Fitting a nanobody to a HicB antitoxin

How can a binder cover hydrophobic side chains that lie among acidic ones? Burying the former is usually favorable, but stripping water from a carboxylate costs energy unless a polar partner takes its place. This site on a bacterial HicB family antitoxin poses that problem across its strands, its loops and a neighboring helix. All structures and binding outcomes here are computed predictions, not measurements.

Target sequence: MKDVMFYKDFIGSIHYSTEDEIFFGKIEGIDDLVSFEGSSVEELKASFHEAVEDYLELCKLNQKEPQKAYKGNFNIRISPELHKQAVREATVKGISLNQFVESAIKEKVSASKNN

Starting nanobody: DVQLVESGGGLVQPGGSLRLSCAASGRTFRIRIQGWFRQAPGKEREFIGAILIRAGEPYYAVSEKGRFTISRDNSKNTLYLQMNSLRPEDTAVYYCAAEVSRVFSPSGDGLGYWGQGTLVTVSS

Co-folded model of the target and the binder:
């Protein structure tokens, strides 16, 4: 299970420092380092939300478009046999490999939501 | 106010090591994030890395190859940059920066506090 939080399309990481007895994290997938911390789970969640709002406000003040964690581009590594099968299936269906992979991901995501 | 003063720059031979210091003074309790940048002659400012002061966790630029280490002595309010295996391409003015908000931009734009920089020259 991944220890992450979601707010307004941002992902916040969760870590614990036993030395300082504090939870901490940062916003993932953007270039800026946006950090937050808390002594409890409740405080950490509140700090994460505040960090997102601070980032958005700074972007607005600087007339900068907020970065998105998800740009729709990513790299994967799969077995050569699975790669071959995916290319063959895409070809039979008359679509690109990208279109085939996107549809497979959509089906997998939709199945999780229908649980 | 927060003031930052870098030190430790100088001339060093290729393959050598150097440790830069950045002493913070003033209202240092407000600093959340400190980091290092550098600017070589005729080049754009380059982010090296930053440290989350409360968690003690350093974060490095994606381009960083592991020759540099960032640390902080919180009791002295001093940030360090340990540079090993130095090369002529590392010649630059090295800057310390600090931010009191939760957001620290690798571009350096809008960061609240900067030192005046310390020159590192790597040459035979």
């Amino acid at each position: 299970m991944k220890d992450v939080m979601f707010y307004k399309d941002f992902i916040g990481s969760i870590h614990y420092s036993t030395e300082d007895e504090i939870f901490f994290g940062k916003i993932e997938g953007i270039d800026d380092l946006v950090s937050f911390e808390g002594s409890s789970v409740e405080e950490l969640k509140a700090s994460f939300h505040e960090a997102v709002e601070d980032y958005l406000e700074l972007c607005k003040l600087n007339q900068k478009e907020p970065q998105k964690a998800y740009k729709g581009n990513f790299n994967i590594r799969i077995s050569p046999e699975l790669h071959k099968q995916a290319v063959r299936e895409a070809t039979v269906k008359g679509i690109s490999l990208n279109q085939f992979v996107e549809s497979a991901i959509k089906e997998k995501v939709s199945a999780s939501k229908n649980n | 106010d927060v003031q930052l003063v870098e030190s430790g720059g100088g001339l060093v031979q290729p393959g050598g090591s150097l440790r830069l210091s950045c002493a913070a003074s003033g209202r240092t309790f407000r600093i959340r994030i400190q980091g290092w940048f550098r600017q070589a002659p005729g080049k754009e400012r380059e982010f090296i890395g930053a440290i989350l002061i409360r968690a003690g966790e350093p974060y490095y630029a994606v381009s960083e190859k592991g020759r540099f280490t960032i640390s902080r002595d919180n009791s002295k309010n001093t940030l360090y940059l340990q540079m090993n295996s130095l090369r002529p391409e590392d010649t630059a003015v090295y800057y310390c920066a600090a931010e009191v908000s939760r957001v620290f931009s690798p571009s350096g734009d809008g960061l609240g506090y900067w030192g005046q920089g310390t020159l590192v020259t790597v040459s035979s």

Residues are numbered sequentially along each chain, not by an antibody scheme. All substitutions are in the binder, and each mutant is built on and compared with the reference, the best design so far.

1. Y59V + P106D gives weaker predicted binding than the starting design, which remains the reference. Binder Y59, in CDR2, lies against target K26 and L33, while P106 in CDR3 meets target D31 and D32. The mutant cannot be placed reliably. Valine may cover too little surface, or the new aspartate may be repelled by the acidic pair.

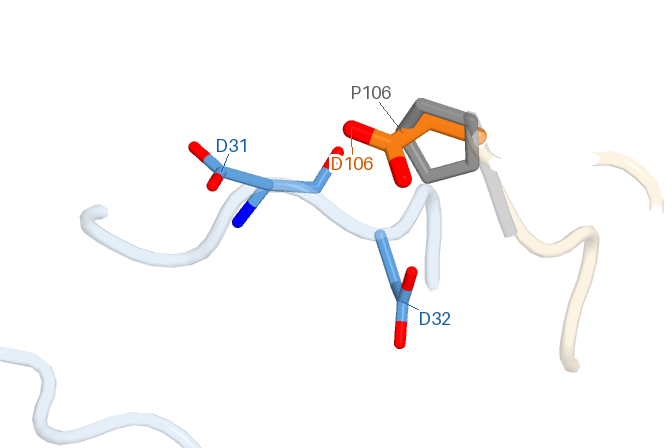
P106D beside target D31 and D32, with the old side chain in gray, the new one in orange and target residues in blue. Each close-up shows one of several predicted models, with close polar atoms joined by dashes; the text follows the consensus of the predictions, so the two can differ.

2. A50D + R54D + R102K + F104L is a much poorer predicted binder and is dropped. In the reference, binder R54 forms a salt bridge with target E37, and binder R102 does so with target E50 and D54. Binder A50 grazes target L33, to which F104 makes a backbone hydrogen bond. No dependable complex emerges for the mutant, but adding aspartates opposite an acidic surface is a plausible liability.

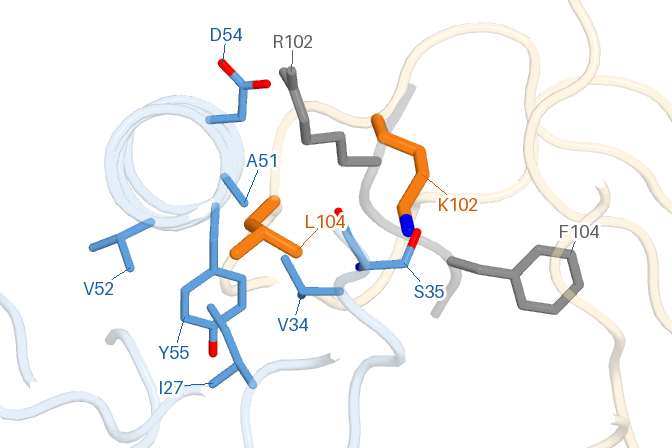
R102K and F104L, laid onto the earlier design's pose, near target V34, S35, D54 and Y55.

3. With A50S + F104V, the predicted effect is strongly negative, so neither is kept. Both original residues sit by target L33, and the mutant's placement is uncertain. Valine can still make backbone bonds, but the phenyl ring may help shape CDR3, or serine's hydroxyl may suit the nearby leucine poorly.

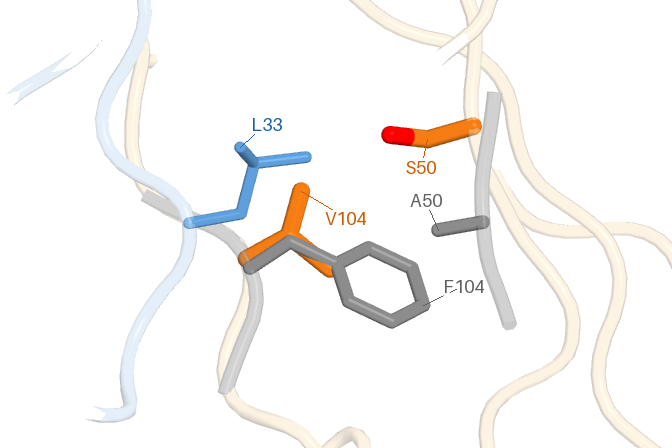
F104V and A50S around target L33.

4. R54Q + Y59W + V103S + P106Y makes predicted binding much weaker and is set aside. Binder V103 normally nestles among target D32, V34, Y55 and L58, a mostly hydrophobic patch that serine would cover poorly. Glutamine cannot reproduce the R54 salt bridge, and positions 59 and 106 both gain bulk. Without a trustworthy pose, any of these could be responsible.

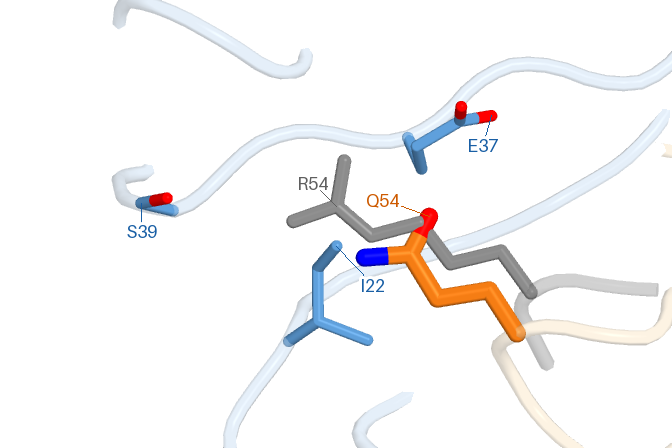
R54Q near target I22, E37 and S39.

5. R54Y + V103H is a poorer predicted binder, and the reference stands. Binder position 54 trades target I22 and the E37 salt bridge for contact with target D20 and F24. Binder H103 gains a hydrogen bond to target D32 but loses target Y55. The new contacts apparently fail to repay the lost ones.

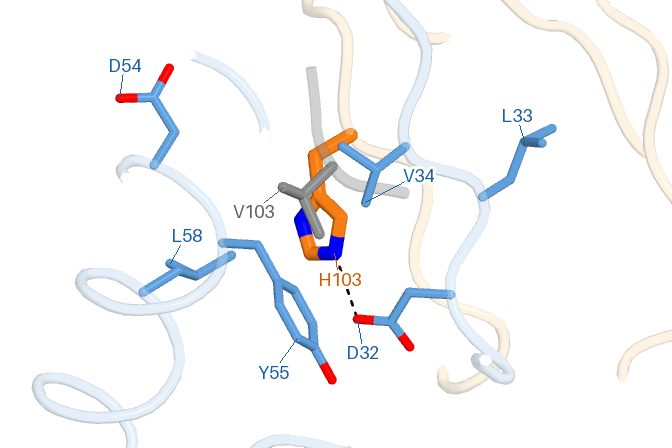
V103H among target D32, V34, Y55 and L58.

6. For L52V + V103Y, predicted binding is far weaker, and both are discarded. Binder L52 rests on target L33 and S35 in the reference, whereas the mutant finds no convincing placement. Valine may be too short there, or tyrosine too large for the patch that V103 occupies.

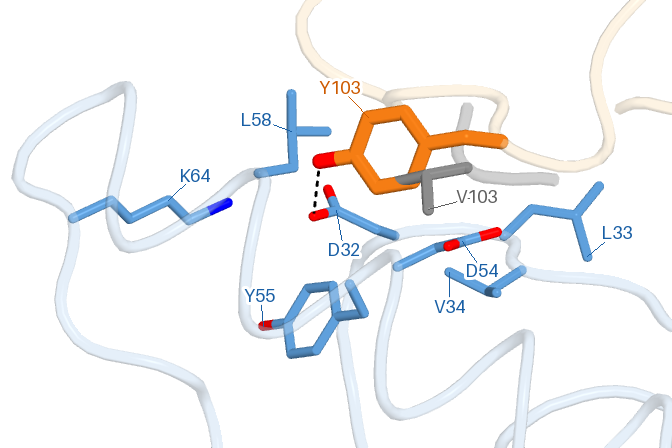
V103Y near target V34, Y55, L58 and K64.

7. R102H has a positive predicted effect and becomes the reference. This CDR3 residue gives up its salt bridges to target E50 and D54 but keeps its backbone pairing with target S35. Histidine adds hydrogen bonds to the target's S35 backbone and to E50, and lies against S47, E50 and A51. A compact polar ring seems to fit between strand and helix better than a long, charged chain.

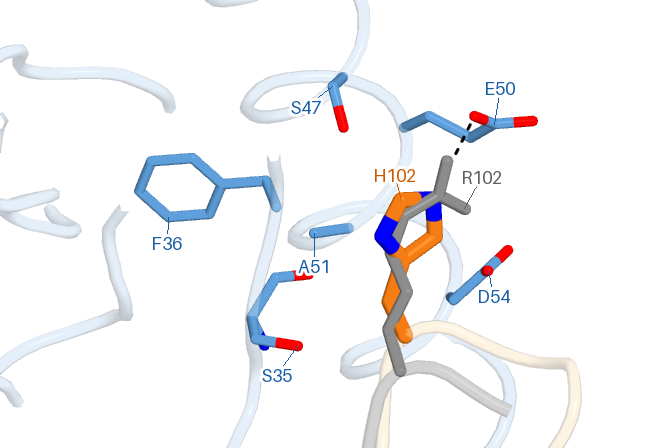
R102H with target S35, S47, E50, A51 and D54.

8. E57R leaves predicted binding about the same and is not adopted. The CDR2 residue still touches target F24, and now adds a hydrogen bond to target S17 and a salt bridge to target E19. These may only just repay the cost of displacing water and ordering a flexible side chain.

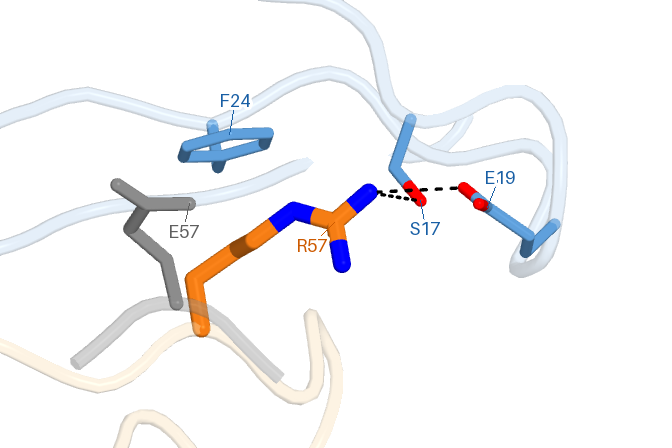
E57R beside target S17, E19 and F24.

9. Q34M + E57R is a better predicted binder, and both are carried forward. Binder position 34, in CDR1, has no lasting target contact before or after, and R57 simply retains target F24. Elsewhere, framework R72 gains a salt bridge to target D20. Since E57R alone is neutral, Q34M appears to matter, by itself or in combination, perhaps through the nanobody's internal packing.

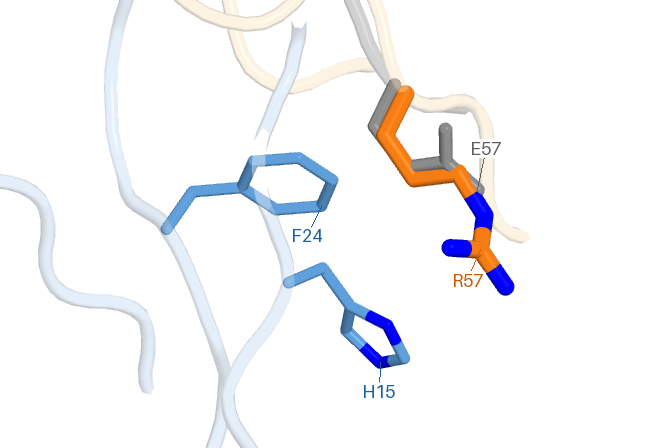
E57R beside target H15 and F24.

10. The predicted effect of R32S + Y59P is strongly negative, so the reference holds. Binder position 32 loses its salt bridge to target E37, P59 no longer reaches target K26 and L33, and binder R57 slips off target F24. Binder Y60 takes over the K26 and L33 contacts, suggesting that proline distorts the local backbone, though the lost charge may also count.

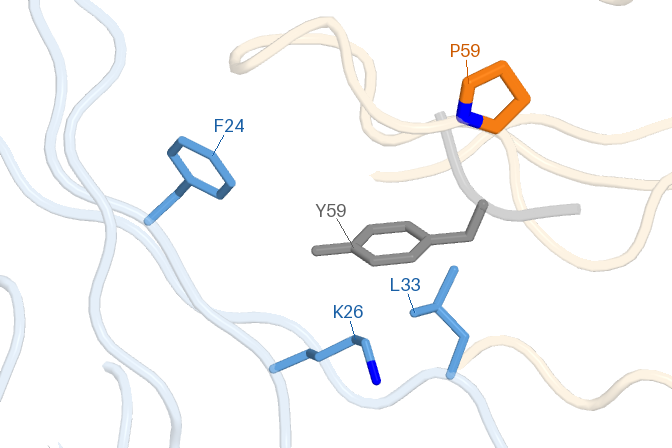
Y59P near target F24, K26 and L33.

11. P106Y is neutral for predicted binding and is not retained. Tyrosine keeps contact with target D31 and D32, reaches target L33 and makes a backbone hydrogen bond to D32. Meanwhile, binder V103 loses contact with target D32 and binder S105 loses its hydrogen bond to it, so gains and losses may cancel.

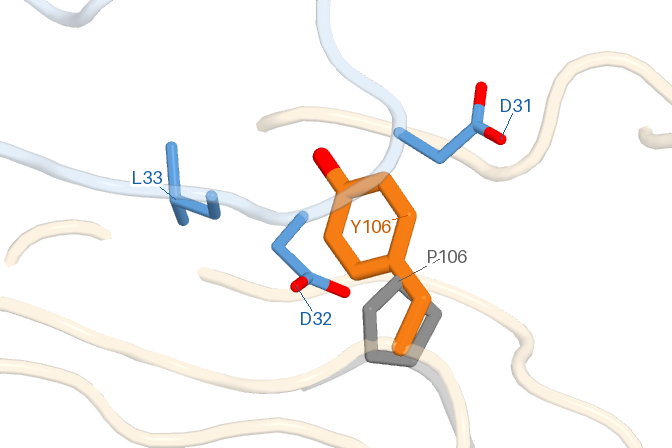
P106Y against target D31, D32 and L33.

12. R54K brings no appreciable change in predicted binding, and arginine stays. Lysine still leans on target I22 and E37 but lacks the salt bridge. That particular bond thus seems dispensable when a long, positive side chain remains.

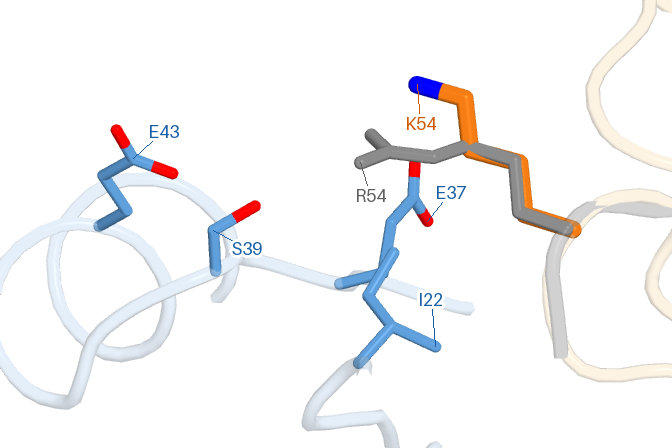
R54K near target I22, E37, S39 and E43.

13. With E99V + V103I + S105Q + P106Y, predicted binding is stronger, and this set of CDR3 substitutions enters the reference. Binder I103 keeps target V34, D54, Y55 and L58 while releasing D32. Binder Q105 exchanges serine's hydrogen bond for packing against target D32 and L58, and Y106 again adds target L33 and a backbone bond to D32. Position 99 stays off the interface, and binder R32 loses its salt bridge. Fuller coverage of the hydrophobic patch is a reasonable explanation, but no single substitution can be credited.

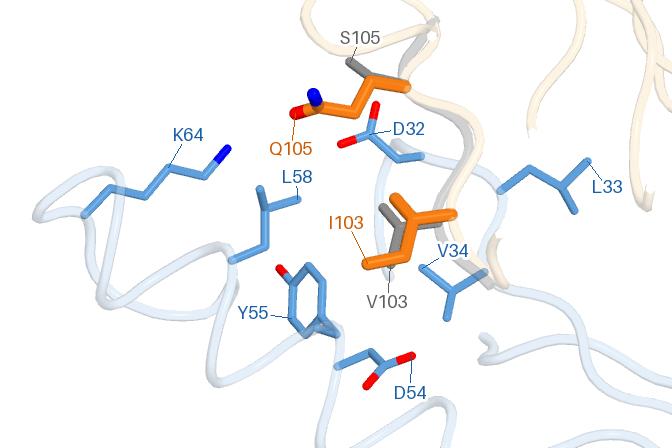
V103I and S105Q among target D32, V34, Y55 and L58.

14. I33L + L52F + R54K + A55L is a far poorer predicted binder and is rejected. Binder L33 still meets target L33, but F52 loses target F24 and K54 only brushes target D20 and I22. Binder L55 keeps target F24 and adds D20, which loses its salt bridge to binder R72. Binder F104 also stops packing against target L33. Extra bulk may be pushing CDR2 out of position.

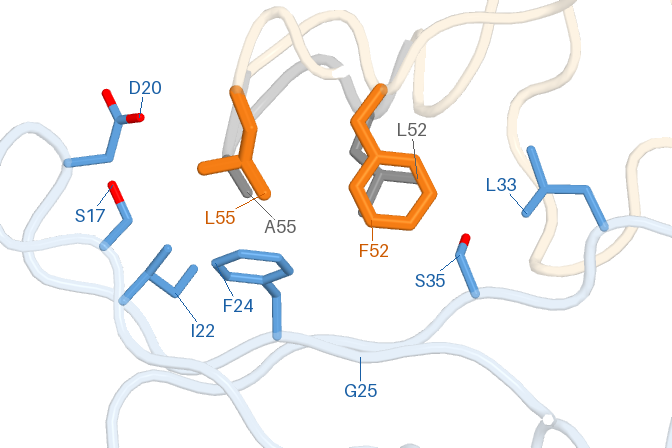
L52F and A55L near target D20, I22, F24 and S35.

15. I33L + L52I + R54K + I103V leaves predicted binding essentially unchanged, so the reference is kept. Binder I52 loses target F24, K54 holds target I22 and E37 without a salt bridge, and V103 preserves isoleucine's contacts. Binder L33 adds target S35, and binder R32 regains target E37. Because I33L and R54K are tolerated here, suspicion for the previous loss falls on L52F, A55L or both.

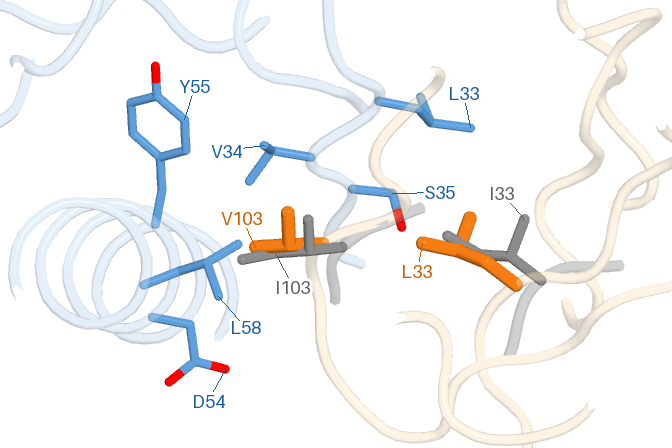
I103V and I33L with target L33, V34, S35, Y55 and L58.

16. R57T + I103W + F104M + Y106R has a large negative predicted effect and is not kept. Binder T57 retains target F24, while W103 adds target C59 and a hydrogen bond to D32 but loses D54. Binder M104 and R106 keep their backbone bonds yet no longer pack against target L33, and Q105 leaves target L58 to bond with K64. Crowding by tryptophan and the loss of aromatic cover on target L33 are both possible causes.

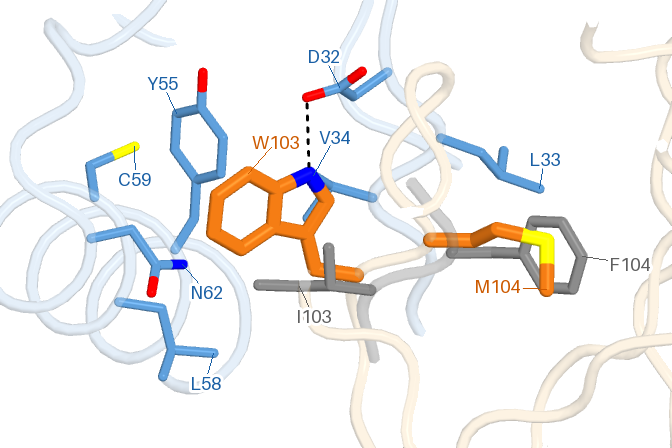
I103W and F104M around target D32, L33, Y55, L58 and C59.

The best design overall is mutant 13, a far better predicted binder than the start. It carries Q34M + E57R + E99V + R102H + V103I + S105Q + P106Y.

Final sequence: DVQLVESGGGLVQPGGSLRLSCAASGRTFRIRIMGWFRQAPGKEREFIGAILIRAGRPYYAVSEKGRFTISRDNSKNTLYLQMNSLRPEDTAVYYCAAVVSHIFQYSGDGLGYWGQGTLVTVSS

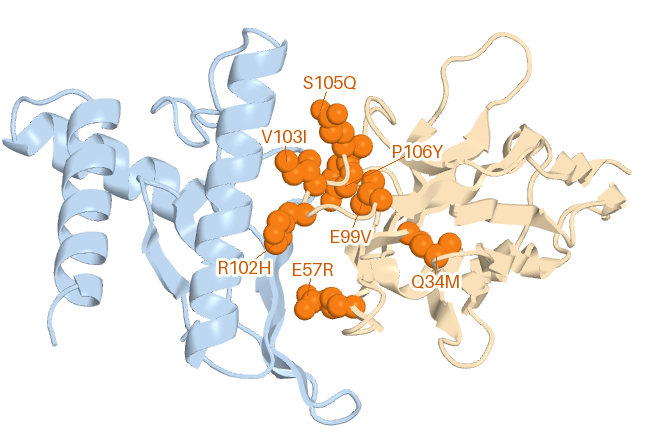
The final complex, with the target in pale blue, the binder in pale orange and side chains that differ from the start as orange spheres.

The predictions favor a CDR3 whose backbone, at positions 102 and 104, pairs with target S35 and L33. Histidine at binder 102 is the one improvement shown in isolation. At binder 103, valine or isoleucine suits the patch formed by target V34, Y55 and L58, whereas every mutant with a polar or aromatic residue there fares worse, always alongside other substitutions. In the best design, binder F104 and Y106 cover target L33, Q105 reaches target L58, and M34 may help indirectly.

In CDR2, the predictions favor an aliphatic residue at 52, a long positive one at 54, a small one at 55 and tyrosine at 59, although this evidence comes mostly from combined substitutions. They argue against new carboxylates facing the target's acids, extra bulk at 52 and 55, and polar contacts bought at the expense of hydrophobic fit.